The target was a PilZ domain-containing protein from an unclassified member of the Acidobacteriota, and the sequence used may represent just one domain of it. The site lay across several β-strands and their neighbouring loops, a mixture of hydrophobic and charged surface, and the binder was a nanobody of 124 residues. None of these binders was made or assayed, so every structure and binding effect here is a prediction.

Target sequence: MPEPNRRSSERRRVPRIKVDFPVTVNWGRKQYKWRAEEFSEYGILLVAPQKELVGQEISIQLTLEPPDTPLALQGMVVYSIAAGLGVRFKNVSPQQQAILTHYVQERGIGIAKPSSTKGKQPSA

Starting nanobody: QVQLQESGGGLVQAGDSLRLSCAASGRTVSSLTMGWFRQAPGKEREFVAGIIANSDNTHYADFVKGRFTISRDNVKNTVYLQMNSLKPEDTAVYYCAATEFRLFFSGDDFFDYWGQGTQVTVSS

In silico complex, binder last:
């Protein structure tokens, strides 16, 4: 197996970026207005107190800027921490995936960001 | 730059306990999301346990079933994996891993820094 050791150059890590933008989350009949704090092409860390959502599916509406690109995504809340919820996106269309990948790559590549790498999609 | 060194592996009998240590340098373990992975010969590396940056929130793979516990010691800048009720199936090289991001999932490509691994062998 080529991956049991540390491979800083041979394996692409999943890129993540620090963000600060609003999201609208829907769960059943409830709607929440929260903020994103970390973002990747495969998931999002939300600043949110609602720990009971762990294990639940949610819908997420957000707008990436610039340019204004609205997205409606589905996700599974995988874990909670004191300041947030980790959400894995699910059922992402090829068009949505391309938008997410481009946004993360563009912000990660070196507008004042020292370490940016493209990652491959894990099944997680 | 973060460097990780595992220790505490060895040969034990089924039912025994063993504690692995991961000493970190370069950053405090409290500011890092820390994980343990393992790889048996001929198998893919798999997530064992994780503890999220700036929190006490822990996550475990399903096969752990309450037998293992991840913890931090901020004074020694060390993360532990306490392994109880060991089975022959737990035989593997165990790796410590770290990332600065709180957003992660169980894939090894979400972790940026890796130790060299420590062998755990459980005889029946």

Numbering runs sequentially along each chain and follows no antibody scheme. In the starting model, the binder's CDR3 made backbone hydrogen bonds to the target's Arg16, Glu38 and Tyr79, while CDR2 rested against the target's Tyr79 and Ile81. This nanobody was the first baseline, and each design was built from the baseline of the moment and compared with it.

The first design carried L103W and F105H, both in CDR3. The binder's Leu103 had packed against the target's Glu38, Phe39, Gly43, Ile44 and Leu45, and its Phe105 against the target's Gly43, Val78, Val87 and Arg88. In the prediction, the pair seemed to hurt binding badly, and no reliable pose emerged. Tryptophan may have been too bulky for such a closely surrounded position, but the two mutations could not be judged separately.

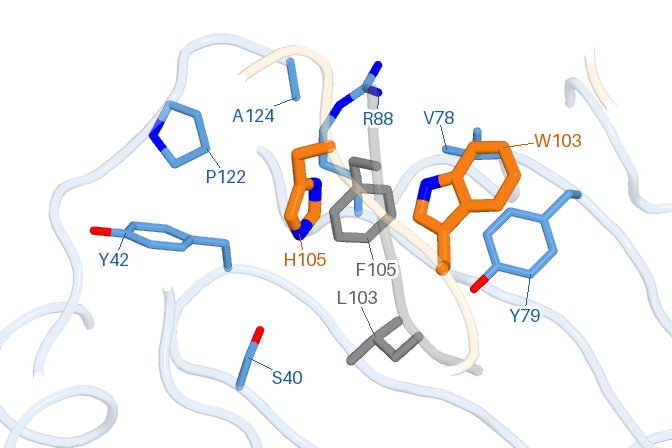
L103W and F105H laid onto the earlier pose near the target's Ser40, Tyr42, Val78, Tyr79 and Arg88, with old side chains in gray, new ones in orange and target residues in blue. Only one of the repeated predictions is pictured each time, with dashes for its possible hydrogen bonds; the discussion ignores those that don't recur across predictions.

The next design combined R102K with L103S. The binder's Arg102, next to that same leucine, had formed salt bridges with the target's Glu37 and Glu38 and lain against Leu45 and Ile81. This binder was predicted to stick far worse than the baseline, and it could not be placed with confidence. Lysine keeps the charge, whereas serine gives up most of leucine's hydrophobic surface, which made L103S the likelier suspect.

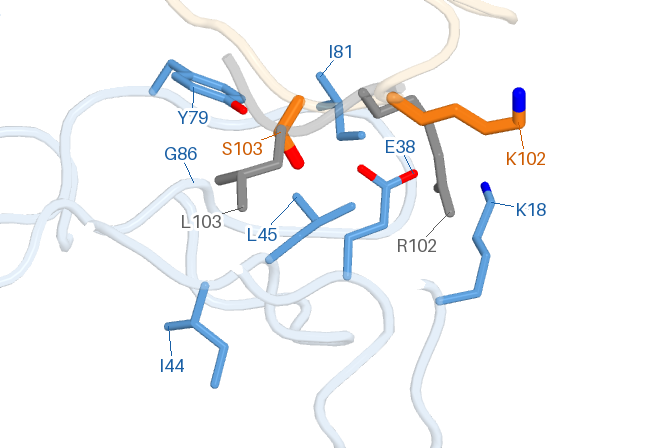
L103S and R102K laid onto the earlier pose, with the target's Lys18, Glu38, Ile44, Leu45, Tyr79 and Ile81.

F104M changed a CDR3 residue whose only contact was a backbone hydrogen bond to the target's Tyr79. With this mutation, the binder was expected to bind about as strongly as before. The pose shifted, but methionine kept the hydrogen bond, so another large nonpolar side chain apparently served well enough here. The baseline stayed as it was.

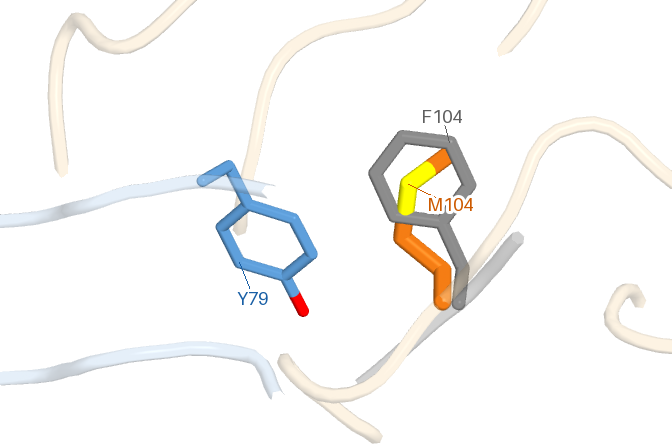
F104M beside the target's Tyr79.

R102D and F110L were tried together. The first reversed the charge facing the target's Glu37 and Glu38, and the second replaced a CDR3 ring that packed on the target's Val14 and Arg16. Relative to the baseline, predicted binding deteriorated sharply, leaving no dependable pose. An aspartate would probably be repelled by the two glutamates, although the loss of the ring may also have counted.

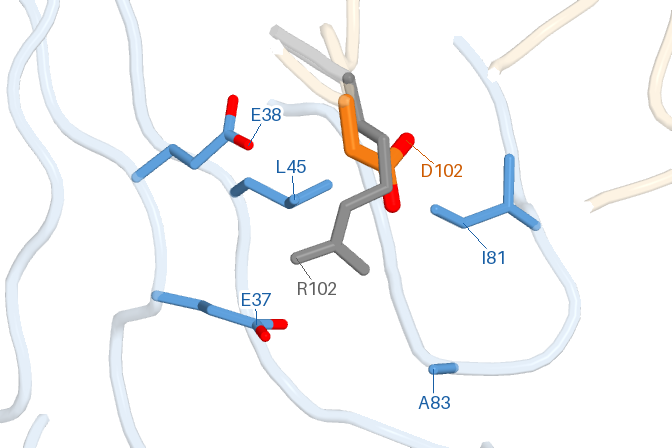
R102D laid onto the earlier pose, with the target's Glu37, Glu38, Leu45, Ile81 and Ala83.

Then came S55T with F101L. The binder's Ser55, in CDR2, only grazed the target's Ile81, while its Phe101, in CDR3, lay against the target's Arg16, Lys18 and Glu38. The variant's modelled grip was far looser than before, and its placement was uncertain. A flat ring can cover the aliphatic stems of such charged residues more broadly than leucine can, so I suspected F101L, without being able to clear S55T.

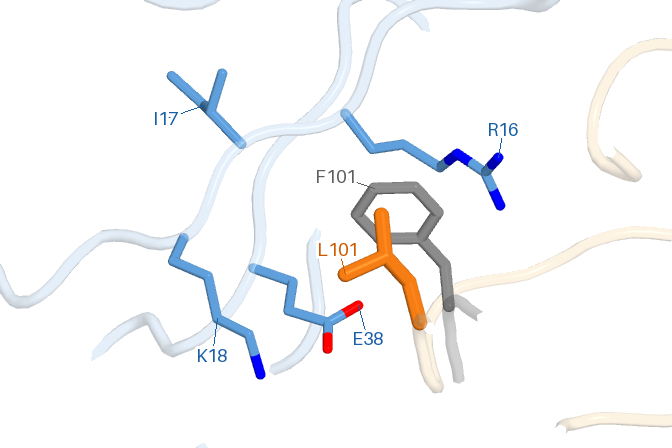
F101L with the target's Arg16, Ile17, Lys18 and Glu38.

L103Y and F110I replaced the binder's leucine over the target's Gly43 to Leu45 and its phenylalanine against the target's Val14 and Arg16. Computationally, the combination appeared very damaging to binding, and no convincing pose was found. Crowding at position 103, lost packing at 110, or both could have been responsible.

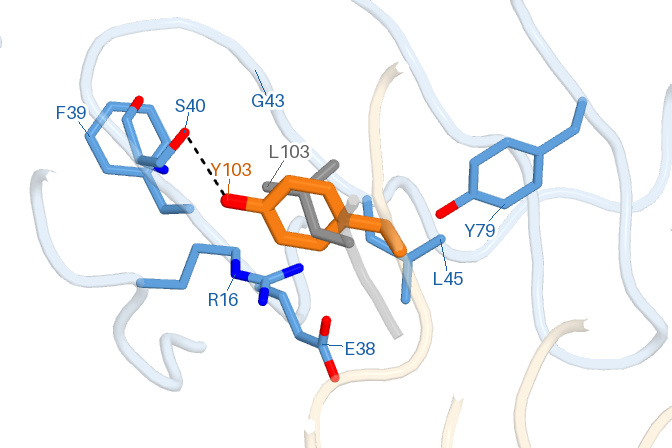
L103Y with the target's Arg16, Glu38, Phe39, Ser40, Gly43, Leu45 and Tyr79.

T99D altered a threonine near the start of CDR3 that made only glancing contact with the target's Arg16. The binder bearing it was predicted to stick better than the baseline. Asp99 formed a salt bridge with that arginine, and in the shifted pose the binder's Leu103 packed against it too. The binder's Asn57 lost its packing on the target's Ile81, and its Asp109 let go of the target's Val14, but the new charge pair presumably outweighed those losses. This design became the baseline.

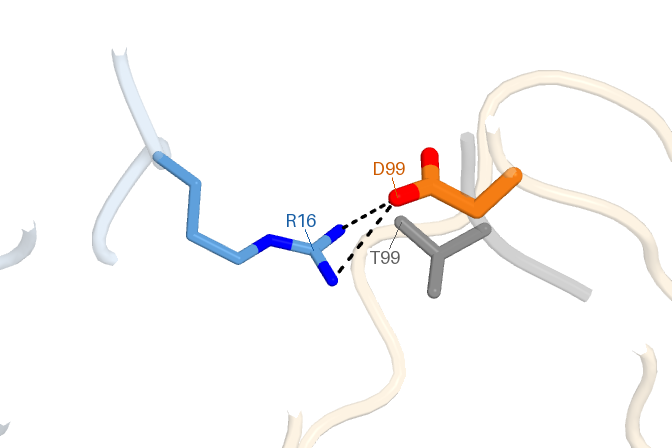
T99D beside the target's Arg16.

The following design paired I52V with L103F. The binder's Ile52, in CDR2, packed on the target's Tyr79 and Ile81, and its Leu103 now touched the target's Arg16 as well as the strand residues. So mutated, the binder was expected to bind much less strongly, and it had no trustworthy pose. Valine might have fallen short of its partners, but this was also another aromatic ring at position 103 accompanying a large loss.

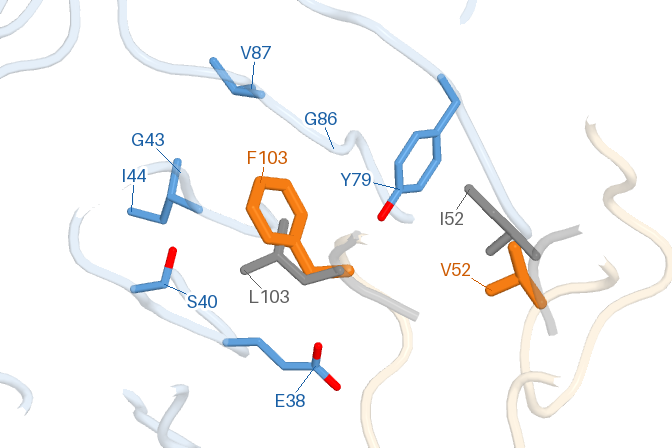
L103F and I52V with the target's Glu38, Ser40, Gly43, Ile44, Tyr79 and Val87.

F105H returned, this time with D109E. In the baseline, the binder's Phe105 packed on the target's Gly43, Val78, Tyr79, Val87 and Arg88, and its Asp109, also in CDR3, formed a salt bridge with the target's Arg13. Predicted binding improved. The pose shifted, and His105 settled against the target's Arg16 and Tyr42 while hydrogen bonding to Ser40. The binder's Phe104 gained packing on the target's Tyr79, whereas its Glu109 merely brushed the target's Arg11 and Pro15. A small ring able to hydrogen bond plausibly suited this more polar spot, though neither mutation was tested alone. Both were carried forward, and the result cast more suspicion on the tryptophan in the first design.

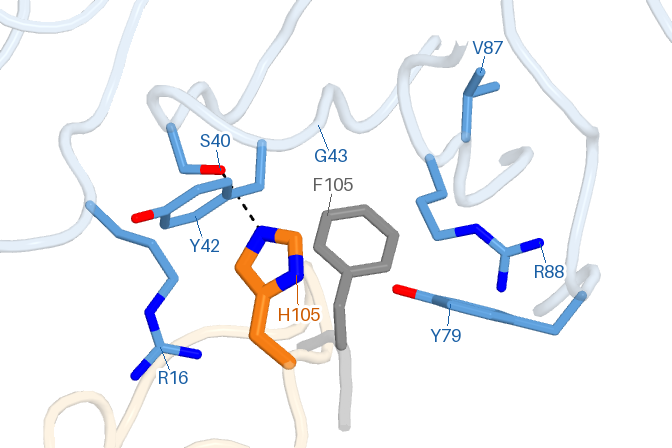
F105H with the target's Arg16, Ser40, Tyr42, Gly43, Tyr79, Val87 and Arg88.

N57Q and R102K came next. The binder's Asn57, in CDR2, by now packed on the target's Tyr79 and Ile81 and hydrogen bonded to the backbone of Ser80, while its Arg102 still bridged the target's Glu37 and Glu38. The variant's computed grip was tighter than before. Lys102 kept both salt bridges and added packing on the target's Ala83. Gln57 kept its packing but lost the hydrogen bond, and as the pose moved, the binder's Ile52 slipped off the target's Ile81. These exchanges did not clearly explain the gain, but lysine was evidently acceptable, pointing back to serine as the trouble in the second design. Both mutations joined the baseline.

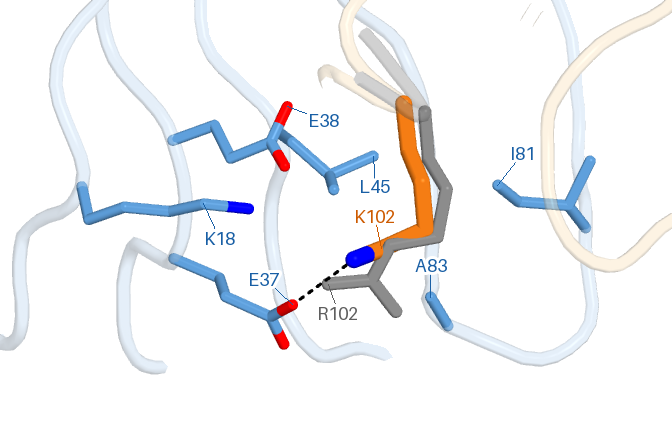
R102K with the target's Lys18, Glu37, Glu38, Leu45, Ile81 and Ala83.

L103Y was then made on its own. The binder's leucine had packed on the target's Arg16, Glu38, Phe39 and Gly43 to Leu45, with backbone hydrogen bonds to Arg16 and Glu38. The mutation seemed to hurt predicted binding severely. Tyrosine reached toward the target's Gly86 and hydrogen bonded to the backbone of Val87, but it no longer touched Arg16, Phe39 or Leu45. In the shifted pose, the binder's Lys102 lost its salt bridge to the target's Glu38, and its His105 left the target's Arg16. Despite some new contacts elsewhere, the larger ring appeared to have pushed the loop out of its seat.

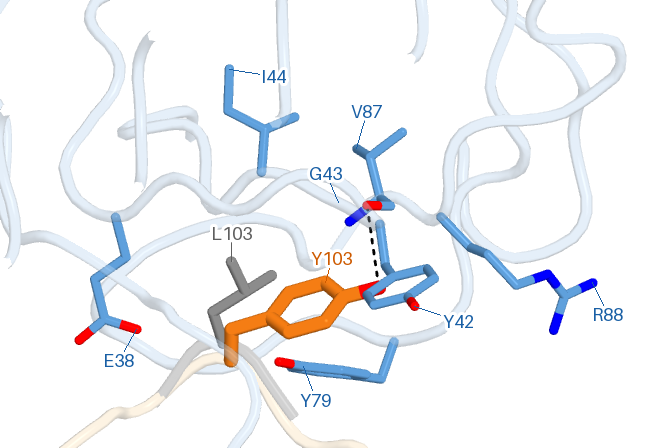
L103Y with the target's Glu38, Tyr42, Gly43, Ile44, Tyr79, Val87 and Arg88.

F104N replaced a binder ring that now packed on the target's Tyr79, in addition to the backbone hydrogen bond. This binder was predicted to stick far worse than the baseline, and the modelling settled on no credible pose. Since methionine had been tolerated on the earlier baseline, the likely problem was that asparagine is short and polar, unable to cover the tyrosine or perhaps to support the loop.

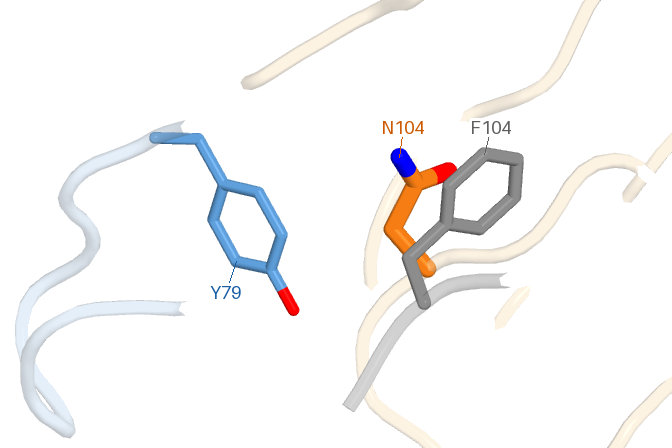
F104N laid onto the earlier pose beside the target's Tyr79.

K102M removed the binder's charge facing the target's Glu37 and Glu38, at a residue that also packed on Leu45, Ile81 and Ala83 and sat close to Lys18. The mutant was expected to bind about as strongly as the baseline, which was retained. With some shift in pose, methionine lost both salt bridges but kept the packing and the backbone hydrogen bonds to the target's Glu38 and Tyr79. Relief of repulsion from the target's Lys18 may have offset the loss, and a long aliphatic side chain seemed to matter more than a positive charge.

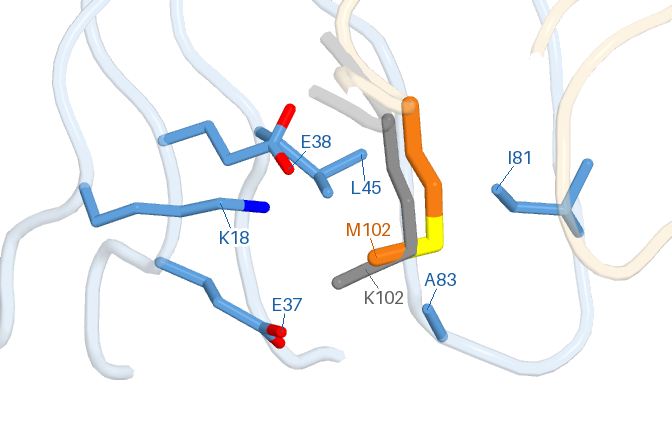
K102M with the target's Lys18, Glu37, Glu38, Leu45, Ile81 and Ala83.

F101L and F104L exchanged two of the binder's rings for leucine, one lying on the target's Arg16, Ile17, Lys18 and Glu38 and the other on Tyr79. Against the baseline, modelled binding deteriorated greatly. The pose shifted, Leu101 lost contact with the target's Ile17, and Leu104 kept its backbone hydrogen bond but stopped packing on the target's Tyr79. Shorter reach at either position could account for the result.

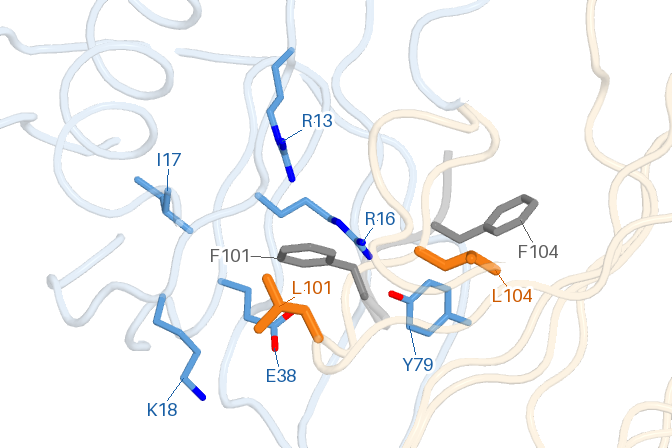
F101L and F104L with the target's Arg13, Arg16, Ile17, Lys18, Glu38 and Tyr79.

I52H and F101S changed the binder's isoleucine on the target's Tyr79 and, once more, its ring over the target's Arg16 to Lys18 and Glu38. The variant's predicted grip was much looser than before. His52 touched both Tyr79 and Ile81 on the target, and Ser101 hydrogen bonded to the target's Glu38, but its packing shrank to Arg16 alone. The pose moved, the binder's Lys102 lost its salt bridge to the target's Glu38, and both it and the binder's Ser55 came off the target's Ile81. A hydrogen bond was probably poor compensation for the ring, although the histidine may have contributed.

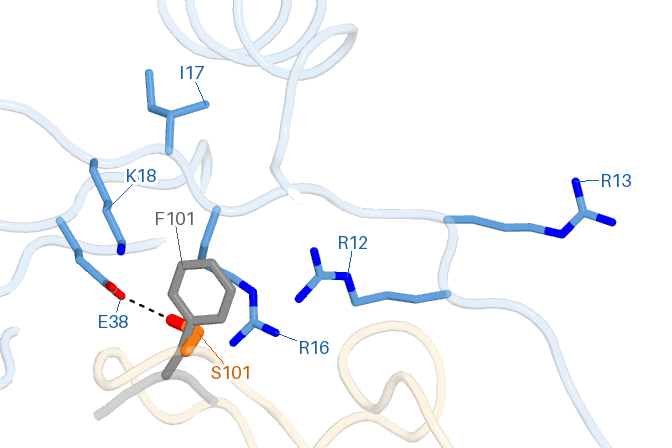
F101S with the target's Arg12, Arg13, Arg16, Ile17, Lys18 and Glu38.

The best design overall therefore carried N57Q, T99D, R102K, F105H and D109E. It was predicted to bind far better than the starting nanobody, with a confidently modelled interface.

Final nanobody: QVQLQESGGGLVQAGDSLRLSCAASGRTVSSLTMGWFRQAPGKEREFVAGIIANSDQTHYADFVKGRFTISRDNVKNTVYLQMNSLKPEDTAVYYCAADEFKLFHSGDEFFDYWGQGTQVTVSS

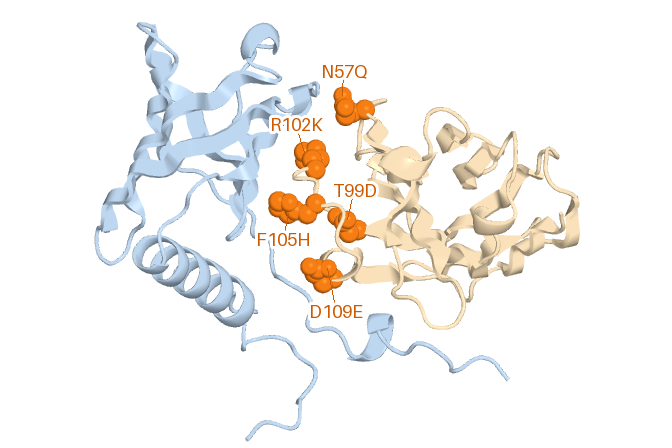
The whole final complex, with the target in pale blue, the binder in pale orange and the side chains that differ from the start as orange spheres.

For this target, the predictions favored an interface carried by binder positions 101 to 105, with backbone hydrogen bonds to the target's Arg16, Glu38 and Tyr79. They favored leucine at 103, where tyrosine alone was very costly and every design with another ring or serine also fared badly. Position 104 called for a large nonpolar side chain, phenylalanine or, on the starting baseline, methionine, and did not tolerate asparagine. Position 102 suited a long side chain over the target's Leu45 and Ile81, positive or neutral, with aspartate best avoided.

Around the target's Arg16, the predictions favored aspartate at binder position 99, the only gain traced to a single mutation. They also favored histidine at 105, toward the target's Ser40 and Tyr42, and keeping the phenylalanines at 101 and 110, although those positions were only ever changed alongside others. In CDR2, the favored arrangement kept the binder's Ile52, Ser55, Gln57 and His59 against the target's Tyr79 and Ile81. Above all, the predictions argued against trading the close packing of CDR3 for extra bulk or a lone hydrogen bond.